# Side-chain swaps in a minibinder against L-2-amino-thiazoline-4-carboxylic acid hydrolase

A leucine on a loop of the target offers a binder both a nonpolar side chain and a backbone available for hydrogen bonding. Beside it lies a helical surface rich in phenylalanine and bordered by lysines. The target is L-2-amino-thiazoline-4-carboxylic acid hydrolase from Paratractidigestivibacter sp., and the binder is a 78-residue minibinder.

Target sequence: MDKLAKIFDNGKKINVIKDVAVQTIGAEETQRAWAQARGILAELLAKYPQLTPKEEEHADLIFSHIAVYRALMAAHPDVAMKIMEQGEAVTAKQTGATFQKVVRLPLGKTLFFKAFAAGCKSGFGPEAGFANTVHAATASEYRMDMTACPYATYCTAEGCPELTHIFCDNDLYAYAHLDGIRFAREETLGTGGTKCDFWLKRD

Starting binder sequence: GVDIAAIDRRAETGLGAFLELLDLADKGPPTEEEIDQLFALIDSKDENFLVLFFFGHGDPDEPAVMDRELDEFFDRLQ

Here is the predicted structure of the unmutated complex.
Amino acid sequence: MDKLAKIFDNGKKINVIKDVAVQTIGAEETQRAWAQARGILAELLAKYPQLTPKEEEHADLIFSHIAVYRALMAAHPDVAMKIMEQGEAVTAKQTGATFQKVVRLPLGKTLFFKAFAAGCKSGFGPEAGFANTVHAATASEYRMDMTACPYATYCTAEGCPELTHIFCDNDLYAYAHLDGIRFAREETLGTGGTKCDFWLKRD
Amino acid sequence: GVDIAAIDRRAETGLGAFLELLDLADKGPPTEEEIDQLFALIDSKDENFLVLFFFGHGDPDEPAVMDRELDEFFDRLQ
Repeated sequence: MDKLAKIFDNGKKINVIKDVAVQTIGAEETQRAWAQARGILAELLAKYPQLTPKEEEHADLIFSHIAVYRALMAAHPDVAMKIMEQGEAVTAKQTGATFQKVVRLPLGKTLFFKAFAAGCKSGFGPEAGFANTVHAATASEYRMDMTACPYATYCTAEGCPELTHIFCDNDLYAYAHLDGIRFAREETLGTGGTKCDFWLKRD
Repeated sequence: GVDIAAIDRRAETGLGAFLELLDLADKGPPTEEEIDQLFALIDSKDENFLVLFFFGHGDPDEPAVMDRELDEFFDRLQ
């Protein structure tokens, strides 16, 4: 399966956004926009060819979203951001529902905090293009300041910094409603802040 | 204790190892050290699994499998 088929044609988030697009602009306009987006994605992948596997995982997701956003802006500028926001919220809320089931398990909150810290360490470090400082990482608290992230970097570099917030908003949908866990984030790089300040704490 | 070597042999994927950890979180208390060893095992099978779990998958072959396996796991607990 070629890369575009894997990350775009079969991409979960992109296909959920596509469903929202069909509901908003109809099937024919969506098919035209998706054909254009597929070509834009190919150009973005060619523009950034020297990524490590960890960088590539994030870039594949970021570039797919940029490509769809550009195609939608070209033909439907009045609803493009709404489509992106609504589609992204669907999958982020599904993630939150899954996390809620995990944190309700007998050891689920401990597992959640350890998994969150492990995932951030392995996939959101400098090898993946992030700059962050971890201030706390226990079974009951995670606190981190992120001062550079590829989601903000690529959206800015590709002329759509306004798109960045949909990725930041995933965190609100995923983490803000988990039983017995407080989530706070006071600023993001996508809203003009100097950092994304993550704080999760067990009650 | 938890037999990490047996889990390693049973679980062919990061998702499989993660489902084993969820089962232990439900049914039996692993120690913190055993939890750390299981995270290392998950990472060894798929170094990006825990990252993708929190943000969904960019890999089209895994999203449907992960969604199905998680749904089946939690449905079994009902």

All structures and binding outcomes here are computed predictions, not measurements. Each variant is made from and compared with the parent, the best design at that point.

## Phenylalanine 39 to isoleucine

For phenylalanine 39 to isoleucine, the predicted binding verdict is strongly favorable. In binder helix 3, Phe39 lies against target Leu111, Lys114 and Ala115, and isoleucine keeps the latter two. Binder Glu32 gains a salt bridge to target Lys114, binder Asp36 settles against the same lysine, and binder Glu47 gains a backbone hydrogen bond to target Ser122. The smaller side chain may let its neighbors approach more closely. This variant becomes the parent.

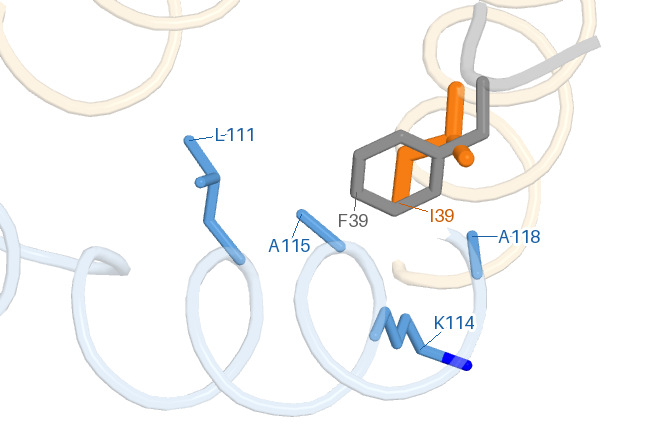
Phenylalanine 39 to isoleucine, with the old side chain gray, the new one orange, and target Leu111, Lys114, Ala115 and Ala118 blue. In every panel, a dashed line is a polar contact in that particular model; the text follows the consensus of the predictions, so the two can differ.

## Histidine 57 to leucine

Under histidine 57 to leucine, the modelled interface becomes neither stronger nor weaker. From a binder loop, His57 hydrogen bonds to target His58 and Tyr151 and also touches Leu61 and Phe124. Leucine retains only packing with target His58 and Leu61, suggesting that the hydrogen bonds bring little net benefit. The parent is retained.

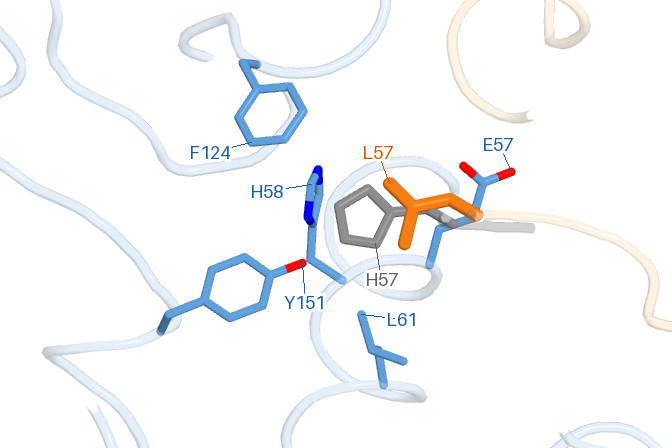
Histidine 57 to leucine, with target Glu57, His58, Leu61, Phe124 and Tyr151.

## Glutamate 47 to asparagine

Glutamate 47 to asparagine, in a binder loop, has a neutral influence on predicted binding. The backbone hydrogen bond to target Ser122 fades to a glancing contact, while binder Asp59 gains packing with target Lys6. That hydrogen bond appears dispensable, and the swap is not kept.

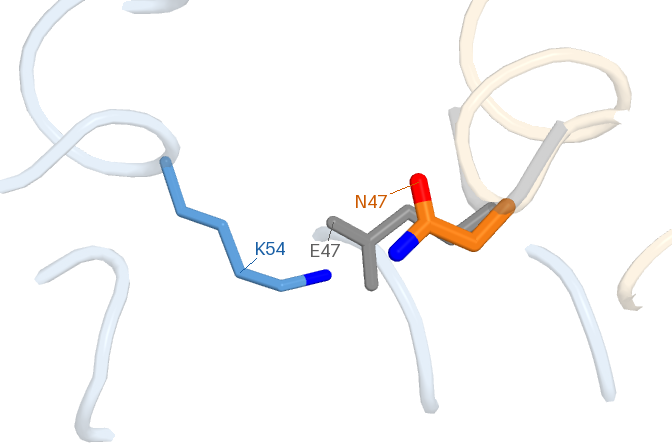
Glutamate 47 to asparagine, with target Lys54.

## Phenylalanine 74 to aspartate

Introduced into the parent, phenylalanine 74 to aspartate produces a large loss in predicted binding. From binder helix 5, the ring covers target Lys101, Val102 and Leu105, whereas aspartate only grazes Arg104. Binder Leu22 also leaves target Val102 and Leu105, and the backbone hydrogen bond between binder Ala25 and target Leu107 disappears. A short, charged group probably cannot replace a ring on this largely nonpolar patch. The parent stands.

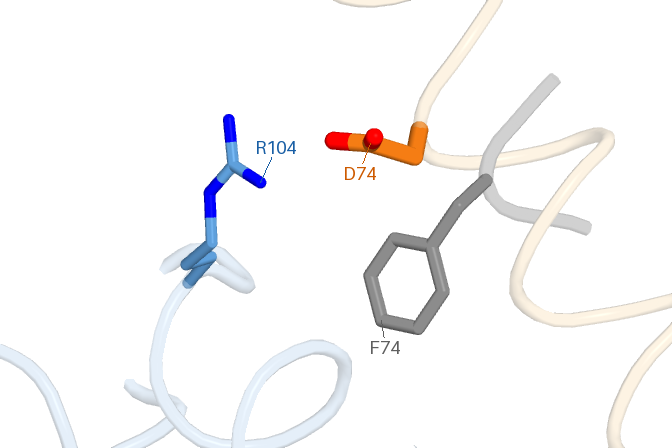
Phenylalanine 74 to aspartate near target Arg104, with the old binder superposed on the new pose.

## Alanine 25 to proline

What alanine 25 to proline does to computed binding is weaken it sharply. In binder helix 2, Ala25 touches target Leu105 and Leu107 and hydrogen bonds to the latter's backbone. Proline holds no steady contact, and binder Asp26 loses target Leu105. Proline lacks an amide hydrogen and tends to distort helices, either of which could undo the backbone pairing. The swap is dropped.

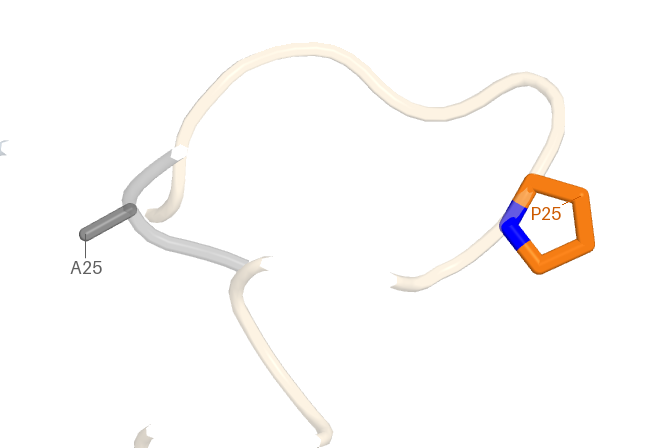
Alanine 25 to proline, with the old binder superposed on the new pose and no target residue near enough to draw.

## Aspartate 61 to glutamine and phenylalanine 74 to serine

For aspartate 61 to glutamine with phenylalanine 74 to serine, the predicted verdict is strongly unfavorable. Neither new residue in binder helix 5 keeps a stable contact, and binder Leu21 and Leu22 lose packing with the target. Binder Asp61 only brushes target Met1 and Asn10 in the parent, so the missing ring is the likelier cause, as with aspartate at 74, although the swaps are not separated. Neither is kept.

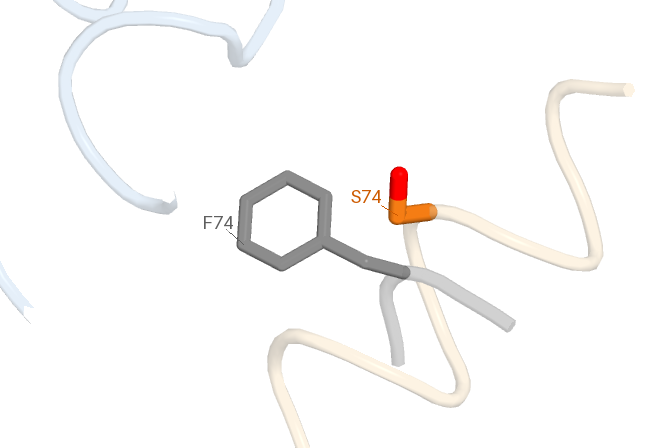
Phenylalanine 74 to serine, with the old binder superposed on the new pose and no target residue near enough to draw.

## Histidine 57 to aspartate

Under histidine 57 to aspartate, the interface is expected to become much weaker. Aspartate leaves the site around target His58 and Leu61 and hydrogen bonds to the backbone of target Lys12 and Lys13. Farther away, binder helix 2 loses contacts with target Val102, Leu105 and Leu107. Since leucine is tolerated here, the likely problem is a negative charge in a partly nonpolar site near target Glu57. The parent is unchanged.

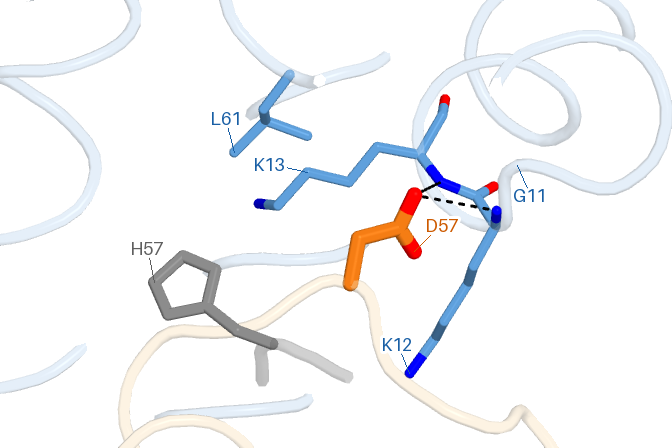
Histidine 57 to aspartate, with target Gly11, Lys12, Lys13 and Leu61 and the old binder superposed on the new pose.

## Phenylalanine 53 to histidine

Phenylalanine 53 to histidine, within binder helix 4, strongly disfavors predicted binding. Phenylalanine rests against target Thr98 and Phe99, but histidine finds no lasting partner. The binder shifts, bringing its Ile35 and Ile39 onto target Leu111 and losing the backbone bond to target Leu107. The smaller, more polar ring seems poorly suited to this surface, and it is not carried forward.

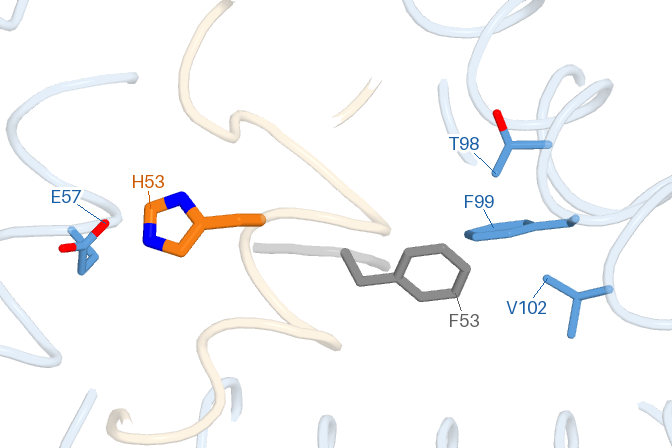
Phenylalanine 53 to histidine, with target Glu57, Thr98, Phe99 and Val102.

## Glutamate 32 to tyrosine

Introduced into the parent, glutamate 32 to tyrosine produces no net change in modelled binding. This position in binder helix 3 gives up its salt bridge to target Lys114, but stays against Thr110 and Lys114 and now reaches target Ala139. Added packing may offset the lost charge pair. The parent keeps glutamate.

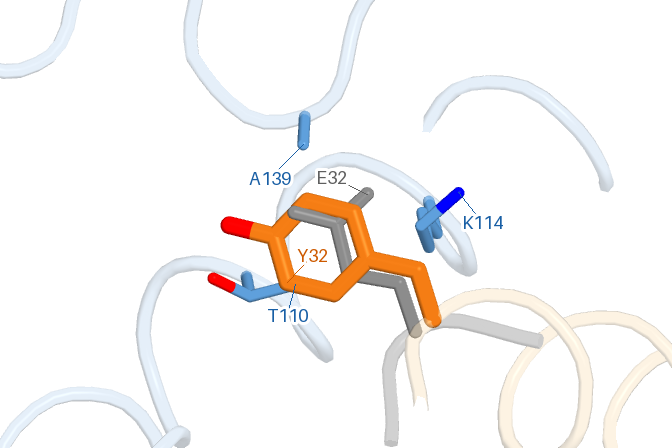
Glutamate 32 to tyrosine, with target Thr110, Lys114 and Ala139.

## Aspartate 59 to tyrosine

Aspartate 59 to tyrosine leaves predicted binding essentially as it is. The binder loop exchanges a salt bridge with target Lys6 for packing against Lys6 and Ile7, apparently another even trade. The swap is not adopted.

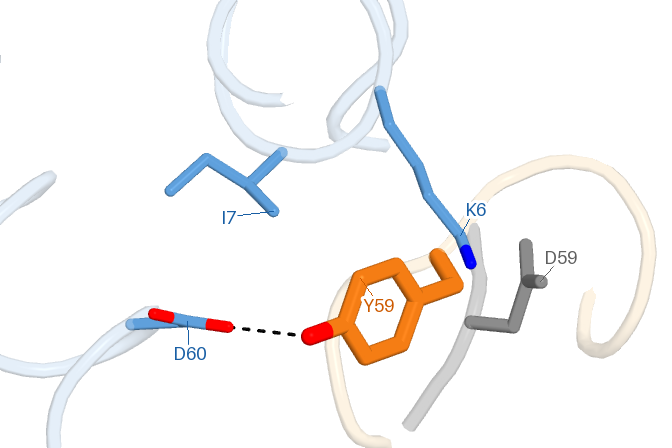
Aspartate 59 to tyrosine, with target Lys6, Ile7 and Asp60.

## Histidine 57 to tyrosine

For histidine 57 to tyrosine, the computed binding verdict is neutral. Tyrosine lies against target Glu57, His58, Leu61 and Phe124, without histidine's hydrogen bonds to His58 and Tyr151. As with leucine, uncharged packing seems sufficient. The parent remains in place.

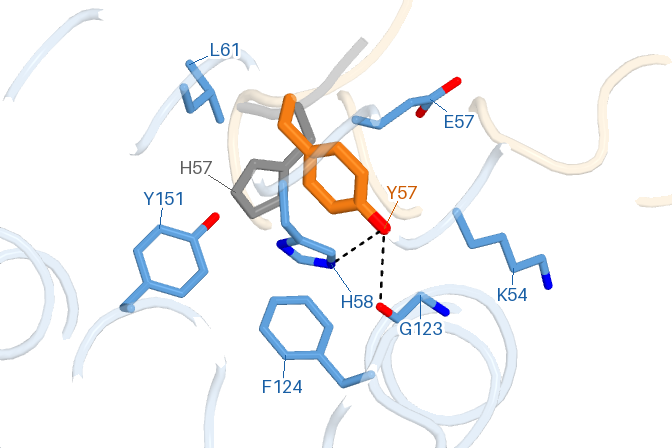
Histidine 57 to tyrosine, with target residues including Glu57, His58, Leu61, Phe124 and Tyr151.

## Alanine 25 to isoleucine

Under alanine 25 to isoleucine, the predicted interface is about as strong as before. Isoleucine keeps target Leu105 and Leu107 and adds Leu111, but the backbone hydrogen bond is absent, and binder Leu22 and Asp26 lose target Leu105. Extra nonpolar contact, which proline does not supply, plausibly compensates. Alanine is retained.

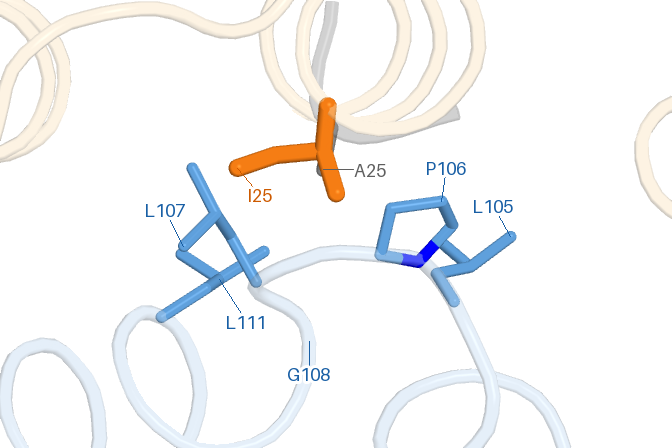
Alanine 25 to isoleucine, with target Leu105, Pro106, Leu107, Gly108 and Leu111.

## Proline 60 to glutamate

Proline 60 to glutamate, at the start of binder helix 5, strongly disfavors modelled binding. Proline sits against target Lys6, Ile7 and Asn10, while glutamate scarcely reaches Lys12. Binder His57 also loses its hydrogen bond to target His58. Several neutral variants lack that bond or the contact with target Ile7, so the cost may lie in proline's other packing or its rigidity. The parent stands.

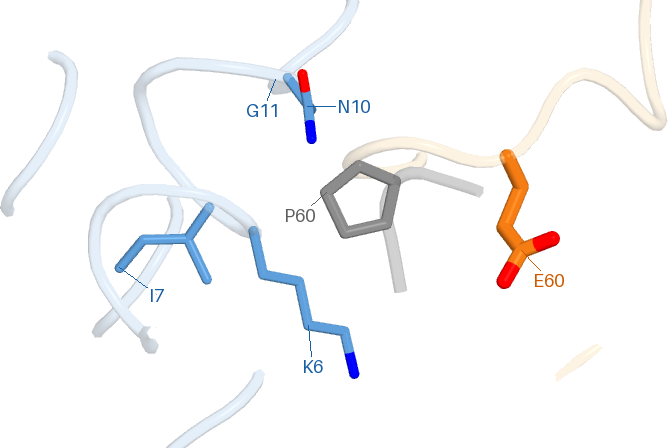
Proline 60 to glutamate, with target Lys6, Ile7, Asn10 and Gly11.

## Proline 29 to glutamate

Introduced into the parent, proline 29 to glutamate produces a gain in predicted binding. Proline in this binder loop leans on target Leu107, which glutamate only skims. Elsewhere, binder Asp59 gains packing with target Lys6, and binder Pro60 loses target Ile7. These contacts do not explain the gain. The variant becomes the parent.

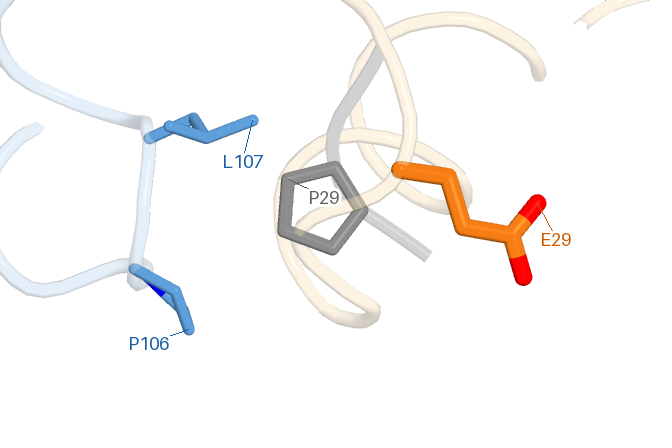
Proline 29 to glutamate, with target Pro106 and Leu107.

## Histidine 57 to valine and proline 63 to glutamate

What histidine 57 to valine and proline 63 to glutamate together do to predicted binding is strengthen it. Valine lies against target Glu57 and His58, giving up the hydrogen bonds to His58 and Tyr151. In binder helix 5, Pro63 hardly meets target Lys12, whereas glutamate packs alongside it and forms a salt bridge. The new charge pair is a plausible contributor, but neither swap is tested alone. Both enter the parent.

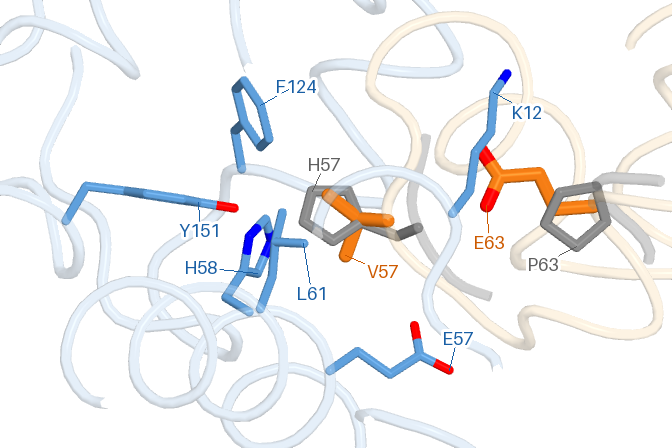
Histidine 57 to valine and proline 63 to glutamate, with target residues including Lys12, Glu57 and His58.

## Leucine 21 to valine and phenylalanine 55 to glycine

For leucine 21 to valine with phenylalanine 55 to glycine, the predicted verdict is neutral. In binder helix 2, valine preserves the contact with target Leu111. In helix 4, Phe55 covers target Phe116, Cys120 and Phe124, while glycine makes only a faint contact with Phe124. Binder Ile35 and Ile39 gain target Leu111 as binder Leu22 loses it. This repacking may compensate, though it does not clearly explain why the ring is so little missed. Neither swap is kept.

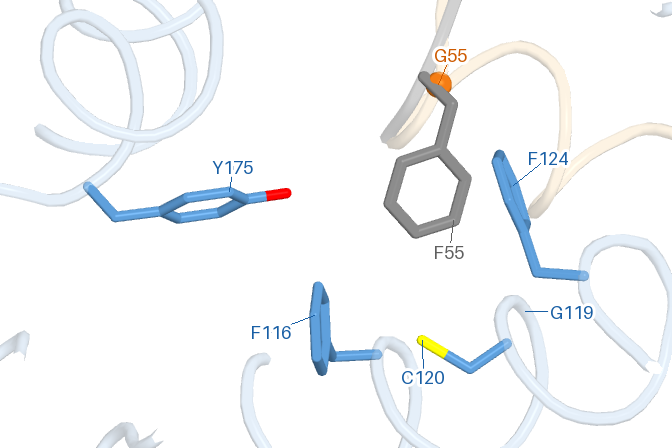
Phenylalanine 55 to glycine, with target Phe116, Gly119, Cys120, Phe124 and Tyr175.

## Glutamate 63 to leucine

Under glutamate 63 to leucine, the modelled interface becomes much weaker. The salt bridge to target Lys12 is lost, and leucine meets target Gln94, Thr95 and Thr98 in a shifted pose. Binder Leu22 loses target Val102 and Leu111, and the backbone bond to target Leu107 breaks. Earlier parents manage with proline and no salt bridge here, so leucine may also do harm by favoring another placement. Glutamate stays.

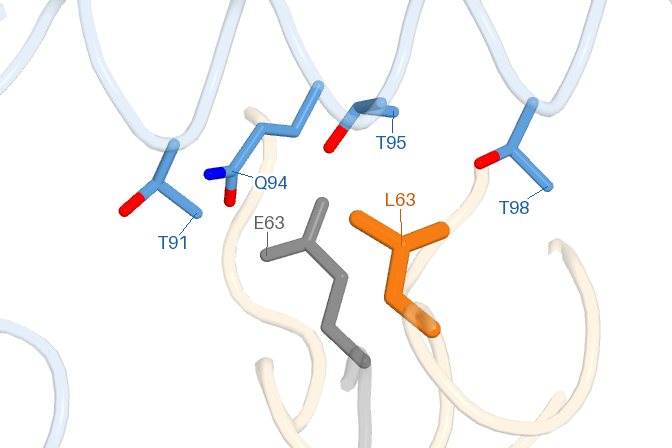
Glutamate 63 to leucine, with target Thr91, Gln94, Thr95 and Thr98 and the old binder superposed on the new pose.

## The resulting design and the target's preferences

The best design combines phenylalanine 39 to isoleucine, proline 29 to glutamate, histidine 57 to valine and proline 63 to glutamate. Its predicted binding is far better than that of the start, and its interface is modelled with confidence.

Final binder sequence: GVDIAAIDRRAETGLGAFLELLDLADKGEPTEEEIDQLIALIDSKDENFLVLFFFGVGDPDEEAVMDRELDEFFDRLQ

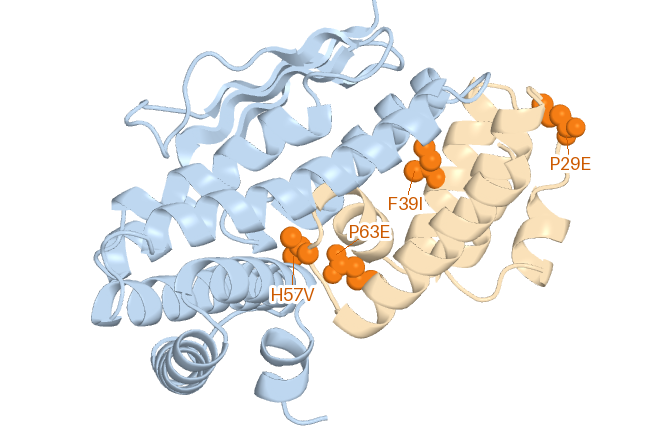
The whole final complex, with the target pale blue, the binder pale orange and side chains that differ from the start as orange spheres.

The predictions favor a nonpolar center, with binder Phe53 on target Thr98 and Phe99, and binder Phe74 on target Lys101, Val102 and Leu105. Binder Leu22 and Phe54 also cover nonpolar surface, although neither is varied. At binder position 39, isoleucine is preferred to phenylalanine. Position 25 accepts alanine, with its backbone bond to target Leu107, or isoleucine, with broader packing. Position 57 accepts several uncharged side chains, and the ring at 55 is dispensable, at least alongside valine at 21.

At the rim, the favored design pairs acids with lysines: binder Glu32 and Asp36 with target Lys114, binder Asp59 with target Lys6, and binder Glu63 and Asp67 with target Lys12. Tyrosine serves about as well at 32 or 59, and glutamate is preferred to proline at 29.

The predictions argue against smaller polar replacements for binder Phe53 or Phe74, proline at 25, aspartate at 57, glutamate in place of Pro60, and leucine in place of Glu63.